Shaping a minibinder for a DinB superfamily protein

The starting design is a 68-residue minibinder with three helices, lying against a largely helical face of its target, a DinB superfamily protein from Bacteroidota.

Target sequence: MSSTLLEFFERDLLKLREEIGLYAEESAIWEVRGSIANSAGALCLHLTGNLRHFIGAVLGNTGYIRQRDLEFSLRNVPRVELLAGIDEARTDIKNVLQHFSEADFDKTYPLEKHGQVVSNRYMLLHLLTHLNYHLGQVNYHRRLVS

Starting design: SEFDDLSPAEQALVEAYLLKQLLERSGPPPGGPLARVFEREVERFEREADRLDPSFDRDEFLARFFRR

Folding the sequences together gives this model.
Amino acid sequence: MSSTLLEFFERDLLKLREEIGLYAEESAIWEVRGSIANSAGALCLHLTGNLRHFIGAVLGNTGYIRQRDLEFSLRNVPRVELLAGIDEARTDIKNVLQHFSEADFDKTYPLEKHGQVVSNRYMLLHLLTHLNYHLGQVNYHRRLVS
Amino acid sequence: SEFDDLSPAEQALVEAYLLKQLLERSGPPPGGPLARVFEREVERFEREADRLDPSFDRDEFLARFFRR
């Protein structure tokens, strides 16, 4: 299971990295149009902050301190910093999951989700689908504003 | 974000749907032990949606959420 999850996370994060790189104008990453609530920049900060916290800090003890409010309030963070954040999330995920056994997946995740005790397996699949969903939003944002 | 604005039940259901799609496209071979592990987790996401909102019309919500 660890190799399959590593492949899924890596594929989606490399795609996110590619999508952020494909904006012709760096400022377009931060555009908000129509009824959408968030730019691709905010979604990228949110995704990397989410993964670095719930995988890196909680499972990997990296010492990362998440500032969730800043993920949605920051504007015009340089593209190179967005790409570095993606690469840090990739590193954290690899360092944690490459050592996960099936028994580690069955262990209780250290934090409750919506007031419930969940397994590491359940939590990691939640994080994967969360990444996958927002990646779709980033892809469409880029196609609309570029 | 639109996903983060969903109720916990709605989020669990969207996650089950996306996992099914991912497994169909890129998952392990059907009928093997690894495929069954993923299938059990999909069922856990669906049960969590039911626990969080037992009156929730899952098919109606998914049709509306993914219409676009």
């Amino acid at each position: 299971m660890s190799s399959t999850l590593l492949e899924f996370f890596e594929r989606d994060l490399l795609k996110l990295r590619e999508e952020i790189g494909l904006y012709a104008e760096e400022s377009a990453i931060w555009e908000v149009r129509g009824s959408i609530a968030n730019s691709a920049g905010a979604l990228c900060l949110h995704l990397t902050g989410n993964l670095r916290h719930f995988i890196g800090a909680v499972l990997g003890n990296t010492g990362y301190i998440r500032q969730r409010d800043l993920e949605f309030s920051l504007r015009n963070v340089p593209r190179v910093e967005l790409l570095a954040g993606i690469d840090e999330a990739r590193t954290d995920i690899k360092n944690v999951l490459q050592h996960f056994s099936e028994a580690d997946f069955d262990k209780t995740y250290p934090l409750e989700k919506h007031g419930q005790v969940v397994s590491n397996r359940y939590m990691l699949l939640h994080l994967l689908t969360h990444l996958n969903y927002h990646l779709g939003q980033v892809n469409y944002h880029r196609r609309l504003v570029s | 974000s639109e996903f983060d604005d969903l109720s916990p039940a709605e989020q669990a259901l969207v996650e089950a749907y996306l996992l099914k799609q991912l497994l169909e496209r890129s998952g392990p071979p059907p009928g093997g032990p690894l495929a069954r592990v993923f299938e059990r987790e999909v069922e856990r996401f669906e049960r969590e949606a039911d626990r969080l909102d037992p009156s929730f019309d899952r098919d109606e919500f998914l049709a509306r959420f993914f219409r676009r």

The binder's opening loop sits by target His46, Arg68 and His130. Its first two helices cover the target helix bearing Tyr122, Leu125 and His126 and extend to target Phe8, while its third reaches target Tyr133. All structures and outcomes are computed, not measured: changes in binding reflect how a structure prediction model scores each variant's interface. Each trial modifies the best design so far, the incumbent.

Problem. What does S26P, in the first helix, do?

Solution. It ranks far worse, and the start remains the incumbent. Binder Ser26 hydrogen-bonds to target Arg11, whereas the variant cannot be placed reliably. Proline lacks both the hydroxyl and a backbone NH, so the lost bond or a distorted helix could be responsible.

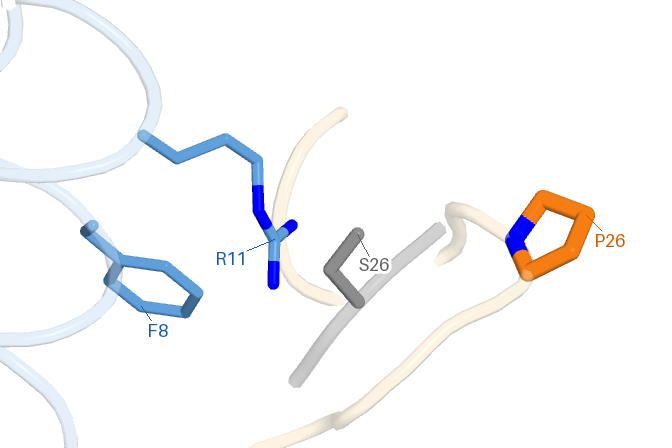
S26P overlaid on the earlier pose, with the old side chain gray, the new one orange, and target Phe8 and Arg11 blue. The close-ups each come from a single predicted structure, whose polar contacts are dashed; the discussion ignores those that don't recur across predictions.

Problem. How does F45W, a larger aromatic in the second helix, fare?

Solution. It brings a large predicted loss and is dropped. Binder Phe45 rests against target Tyr122, Leu125 and His126. Tryptophan keeps these, reaches target Thr129 and hydrogen-bonds to Tyr122, while binder Arg51 leaves target Gln116. The contacts do not readily explain so steep a fall.

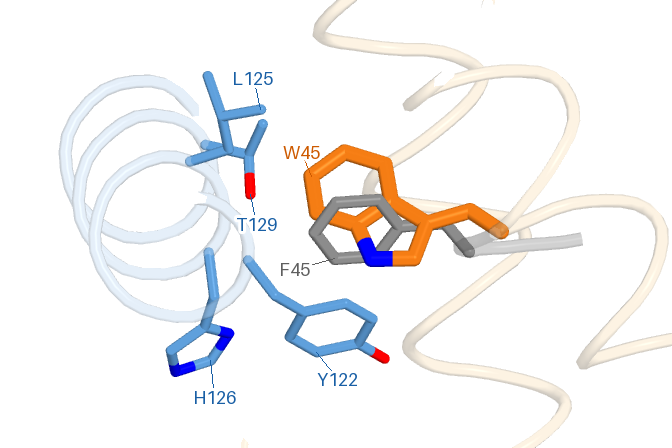
F45W with target Tyr122, Leu125, His126 and Thr129.

Problem. What follows from E2D+L22I, in the opening loop and first helix?

Solution. The pair is superior by the score and becomes the incumbent. Binder Glu2 only grazes target Tyr133, but the shorter aspartate hydrogen-bonds to it. Binder Ile22 retains leucine's hydrophobic partners, target Phe8 and Leu128, and adds Asn132. Either substitution could supply the benefit.

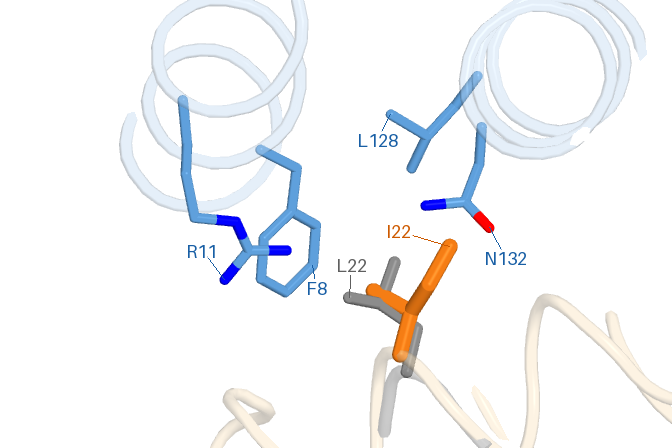
L22I with target Phe8, Arg11, Leu128 and Asn132.

Problem. Where does L19Y, in the first helix, rank?

Solution. It ranks far worse and is discarded. Binder Leu19 lies against target Leu125, and with tyrosine the model finds no dependable arrangement. A bulky, polar-tipped ring may fit poorly where the leucines meet.

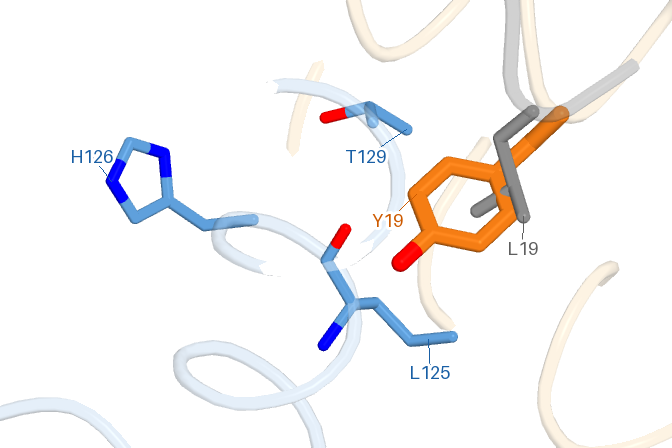
L19Y overlaid on the earlier pose, with target Leu125, His126 and Thr129.

Problem. What happens with F3L in the opening loop?

Solution. The ranking is about level, so the incumbent stays. Leucine, like phenylalanine, sits against target His130 and Tyr133, suggesting that a ring is optional here. Elsewhere, the backbone of binder Ser1 gains a hydrogen bond to target Tyr133, while binder Glu15 loses its bond to target Thr129.

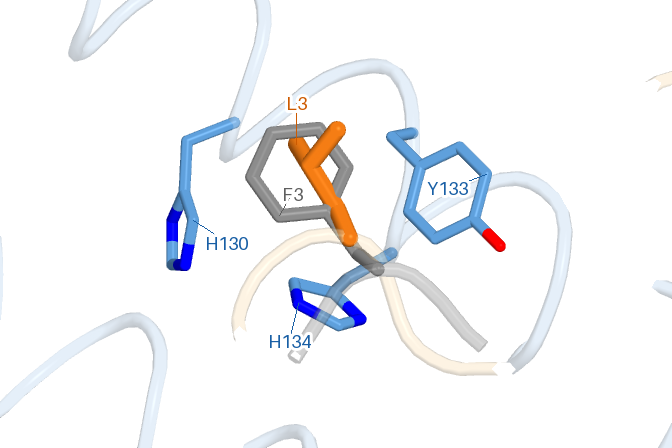
F3L with target His130, Tyr133 and His134.

Problem. How does L23I, in the first helix, compare?

Solution. It scores much the same and is not kept. Binder Leu23 merely brushes target Phe8. Isoleucine has no lasting contact, and binder Ser26 now meets that ring. Position 23 appears peripheral.

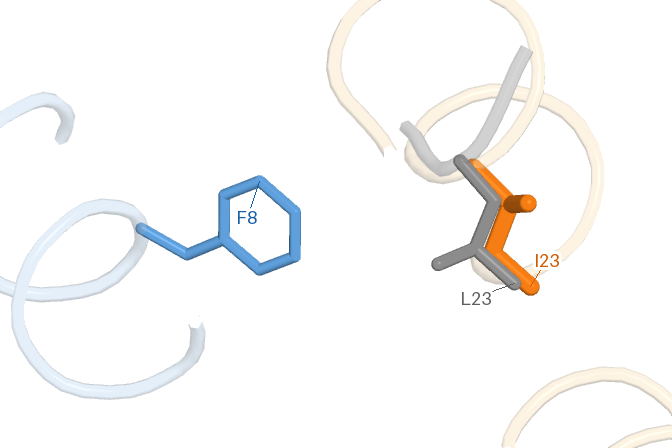
L23I beside target Phe8.

Problem. What comes of D2W+E48D, in the opening loop and second helix?

Solution. This is a better predicted binder, and both substitutions carry forward. Binder Trp2 gives up aspartate's bond to target Tyr133, instead bonding to target Asn38 and spreading across Ala42, Leu43, His46, Phe72 and His134. Binder Ser1 now bonds to target Tyr133 and Gln137. Binder Asp48 hydrogen-bonds to target Tyr122, which glutamate scarcely touches. The broad ring and the shorter acid are both plausible contributors.

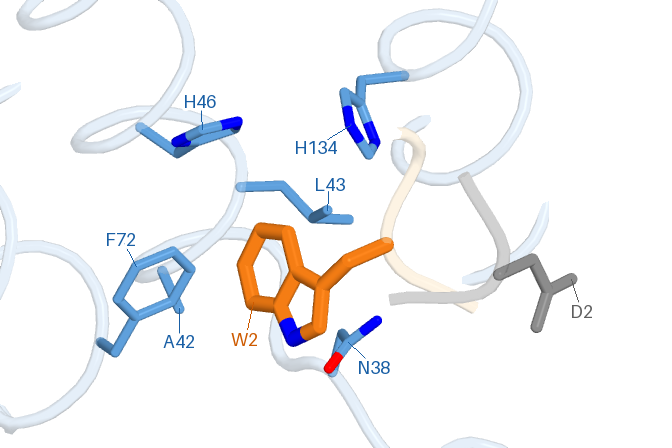
D2W, with the old binder overlaid on the new pose, among target Asn38, His46, Phe72 and His134.

Problem. What is the effect of E15T+R44W, in the first and second helices?

Solution. The pair is inferior by the score and is dropped. Binder Glu15 forms a salt bridge with target Lys113 and a hydrogen bond with His126, whereas threonine engages only target Thr129. Binder Arg44 leans on target Tyr122, but tryptophan finds no stable partner. Either loss could matter.

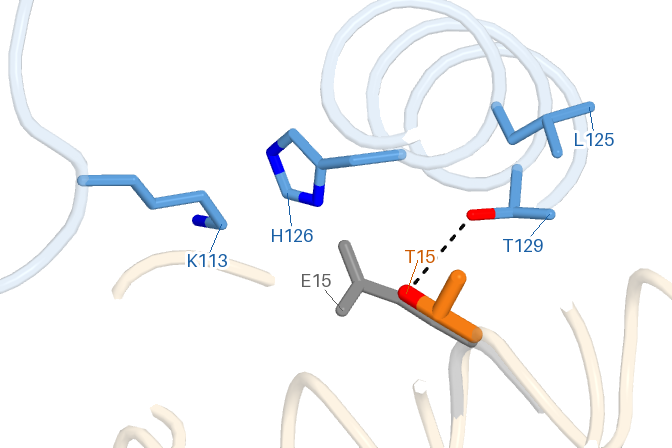
E15T with target Lys113, Leu125, His126 and Thr129.

Problem. How does E15D+L18Y+F38R+F65L, spanning all three helices, turn out?

Solution. It is a far poorer predicted binder, and the incumbent holds. The variant's placement is uncertain. In the incumbent, binder Glu15 bonds to target His126, binder Leu18 and Phe65 meet target Tyr133, and binder Phe38 nestles among target Met1, Thr4, Phe8 and Leu125. Putting charged arginine in that largely nonpolar patch is a reasonable suspect, but no substitution is isolated.

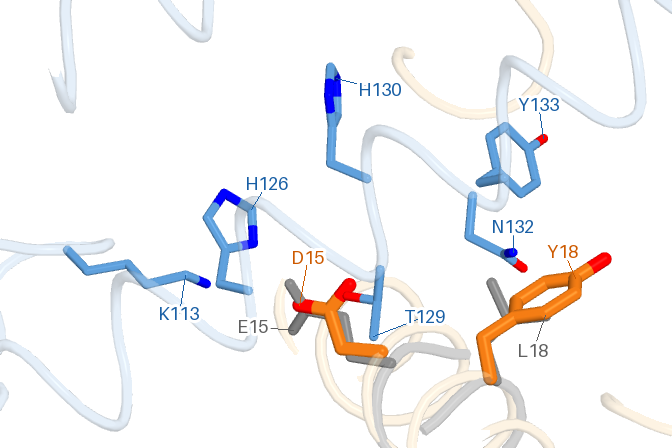
E15D and L18Y overlaid on the earlier pose, with target Lys113, His126, Thr129 and Tyr133.

Problem. What about G27N+F45L, in the second helix's preceding loop and the helix itself?

Solution. It ranks worse and is set aside. Binder Leu45 keeps target Tyr122 but misses Leu125 and His126, perhaps for lack of the ring's breadth. Binder Asn27 loses glycine's faint touch on target Phe8, and binder Ser26 releases target Arg11, so the loop may share the cost.

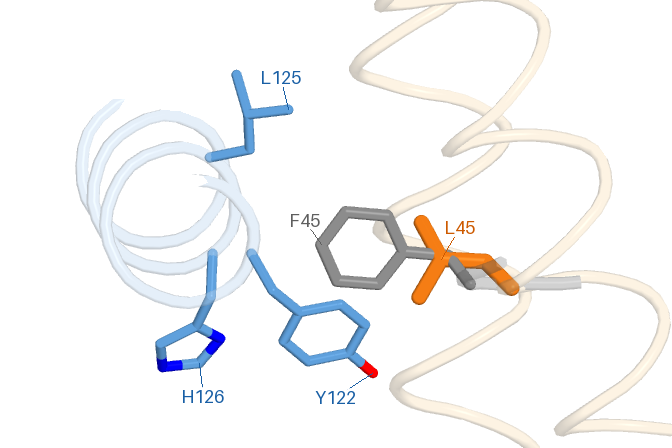
F45L with target Tyr122, Leu125 and His126.

Problem. F3Y adds a hydroxyl in the opening loop. What results?

Solution. A predicted loss results, so phenylalanine stays. Tyrosine preserves the contacts with target His130, Tyr133 and His134 and adds His126. However, binder Phe45 loses that same His126, and binder Arg51 loses target Gln116. The longer side chain may gain its contact at the second helix's expense.

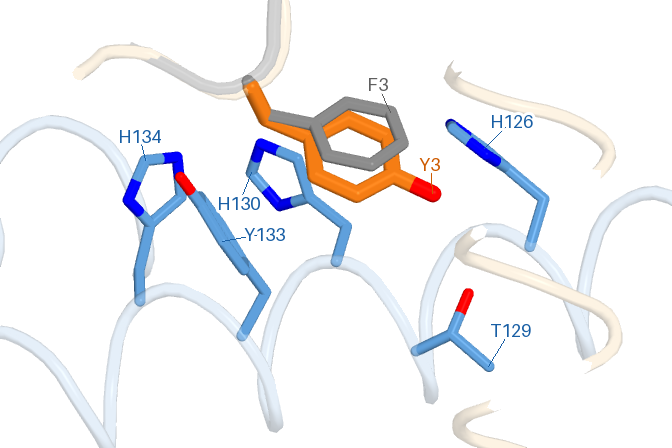
F3Y with target His126, His130, Tyr133 and His134.

Problem. How does E15D, in the first helix, perform alone?

Solution. It ranks better and becomes the incumbent. Binder Asp15 forfeits glutamate's salt bridge to target Lys113 but hydrogen-bonds to target Thr129 as well as His126. The shorter acid seems better matched to these neighbors. This also suggests that E15D is not by itself behind the large predicted loss when it accompanies L18Y+F38R+F65L.

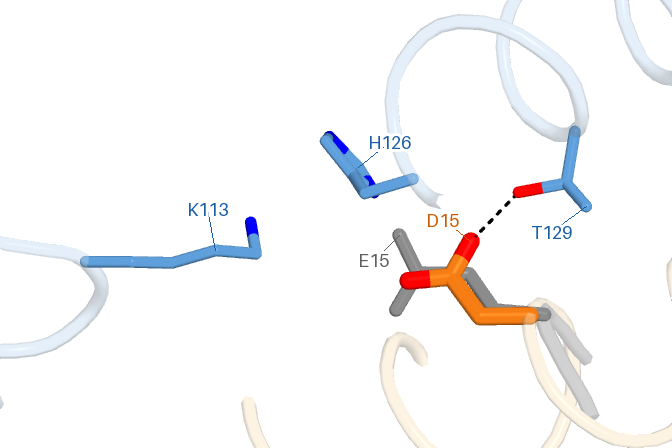
E15D with target Lys113, His126 and Thr129.

Problem. What does V37I+F38L do in the second helix?

Solution. Predicted binding is essentially unchanged, and the incumbent stays. Binder Leu38 keeps target Met1 and Leu125 but loses phenylalanine's reach to Thr4 and Phe8. Binder Ile37 retains target Arg121 and adds Met1. The larger neighbor may compensate, or leucine may simply suffice.

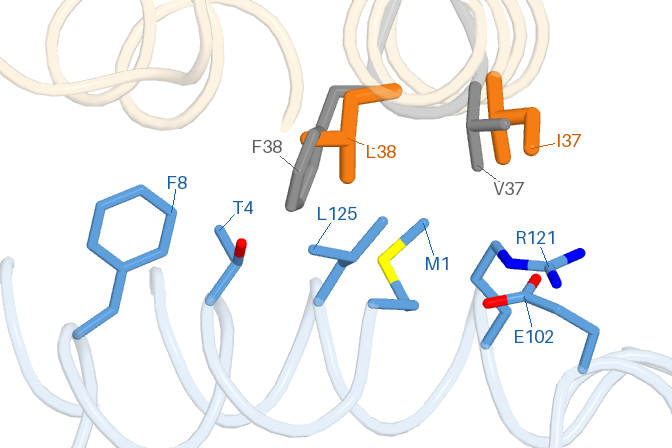
V37I and F38L with target Met1, Thr4, Phe8, Arg121 and Leu125.

Problem. Where does D15E+G27K, in the first helix and the following loop, land?

Solution. It is far inferior by the score and is discarded. Binder Glu15 regains target Lys113 but loses the hydrogen bond to Thr129, undoing the earlier gain. Binder Lys27 has no settled partner, binder Ser26 loses its bond to target Arg11, and binder Arg25 approaches that like charge. Repulsion and the loss of glycine's backbone freedom may add to the cost.

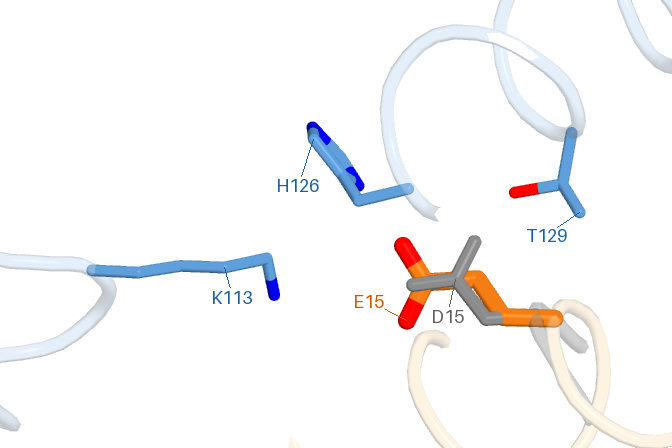
D15E with target Lys113, His126 and Thr129.

Problem. How does W2D+V14A+L52F+A63R, touching the opening loop and each helix, fare?

Solution. It yields a predicted gain and takes over as incumbent. Binder Asp2 trades tryptophan's broad patch for hydrogen bonds to target Tyr133 and Gln137, while binder Ser1 takes up target Phe72 and His134, and binder Asp4 bonds to target His46. Binder Phe52 reaches target His114 and Gln116, where leucine has no regular contact. Binder Ala14 and Arg63 do not engage the target steadily. The new ring and rearranged loop are likely contributors, but this does not show that aspartate alone beats tryptophan.

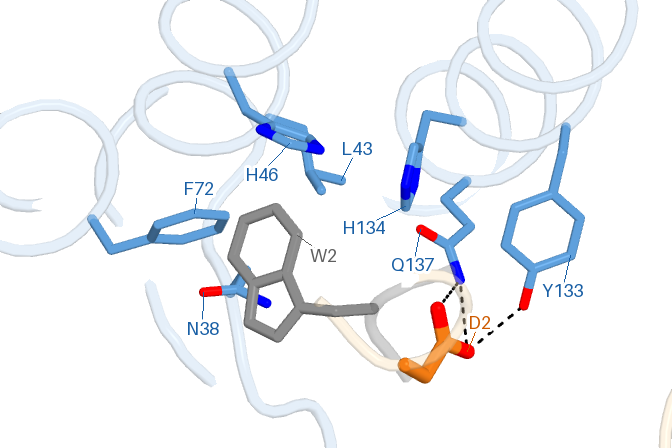
W2D with target Asn38, His46, Phe72, Tyr133 and Gln137.

Problem. What follows from D2E+D48E+R51E+F52L, in the opening loop and second helix?

Solution. The variant is a poorer predicted binder and is dropped. Binder Glu2 still bonds to target Tyr133 but loses Gln137, and binder Glu48 loses the bond to target Tyr122. Binder Glu51 lacks arginine's bond to target Gln116, and binder Leu52 withdraws from target His114 and Gln116. Every altered site sheds contact, so the cost cannot be assigned.

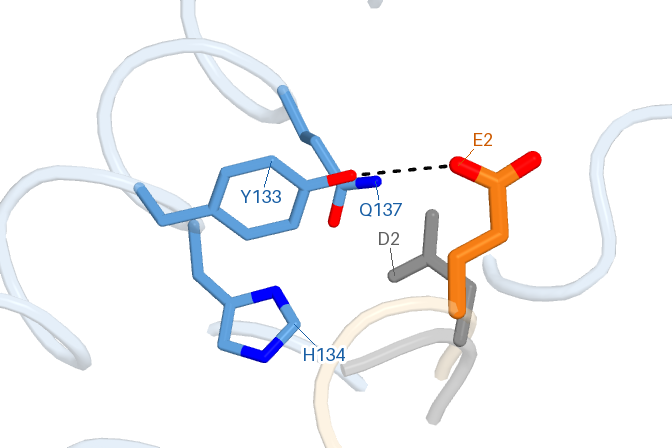
D2E with target Tyr133, His134 and Gln137.

Problem. How does L19S+R51K, in the first and second helices, compare?

Solution. It ranks far worse, leaving the incumbent in place. No trustworthy complex emerges. Serine removes the nonpolar bulk that binder Leu19 sets against target Leu125, and lysine may not reproduce binder Arg51's bond to target Gln116. L19Y makes position 19 the likelier cause, without proving it.

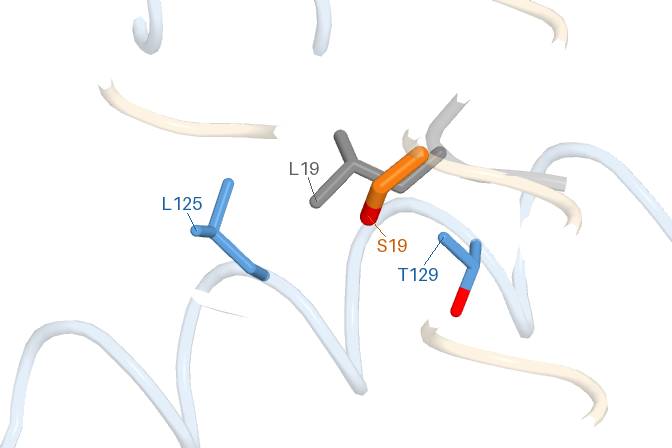
L19S overlaid on the earlier pose, with target Leu125 and Thr129.

Problem. What comes of S1T+L19V+F38Y+F66L, in the opening loop and each helix?

Solution. It gives a predicted loss and is not adopted. Binder Thr1 adds target His46 to serine's contacts, and binder Val19 keeps target Leu125 while adding Thr129. However, binder Tyr38 loses target Met1 and Phe8, binder Leu66 loses target Tyr133, and binder Ile22 loses target Thr129. Thinner nonpolar packing may outweigh the additions.

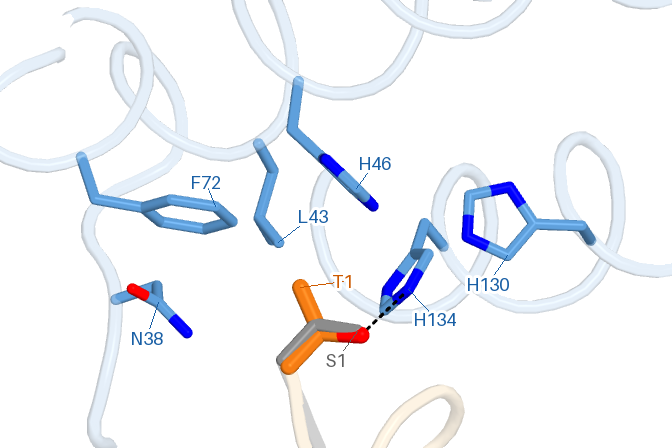
S1T with target His46, Phe72 and His134.

The best design overall is the incumbent established by W2D+V14A+L52F+A63R. It ranks far better than the start, has a confidently predicted interface, and carries the net substitutions E2D+V14A+E15D+L22I+E48D+L52F+A63R.

Final design: SDFDDLSPAEQALADAYLLKQILERSGPPPGGPLARVFEREVERFERDADRFDPSFDRDEFLRRFFRR

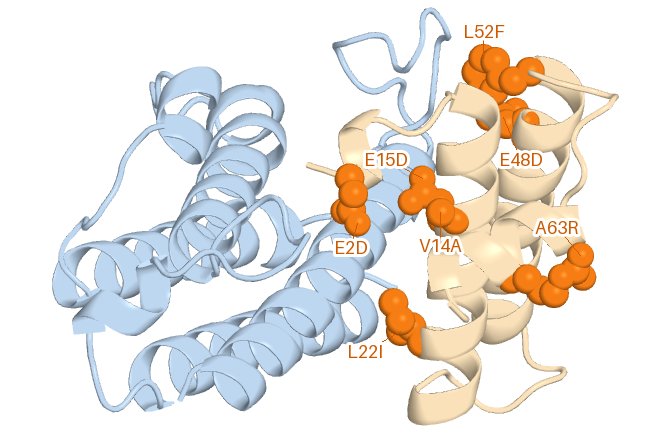
The final complex, with the target pale blue, the binder pale orange, and side chains that differ from the start as orange spheres.

What does this target want from a binder? The predictions favor a nonpolar center, with binder Leu19, Ile22 and Phe38 covering target Phe8, Leu125 and Leu128, and binder Phe45 spanning target Tyr122, Leu125 and His126. Binder Leu18, Phe65 and Phe66 gather at target Tyr133, joined by phenylalanine or leucine at position 3.

Around that center, they favor short hydrogen-bonding side chains. The clearest case is binder Asp15 against target His126 and Thr129. Support for binder Asp2 at target Tyr133 and Gln137, and binder Asp48 at target Tyr122, comes only from combined substitutions, as does support for binder Arg51 and Phe52 near target Gln116. Position 2 also accommodates tryptophan, on a different patch.

The predictions disfavor proline at binder position 26, tyrosine at 3 or 19, and tryptophan at 45. Less directly, they argue against serine at 19, polar or charged groups at 38, and replacing binder Gly27, since both replacements coincide with losing the bond from binder Ser26 to target Arg11. Throughout, they favor side chains that fit their site while preserving their neighbors' contacts.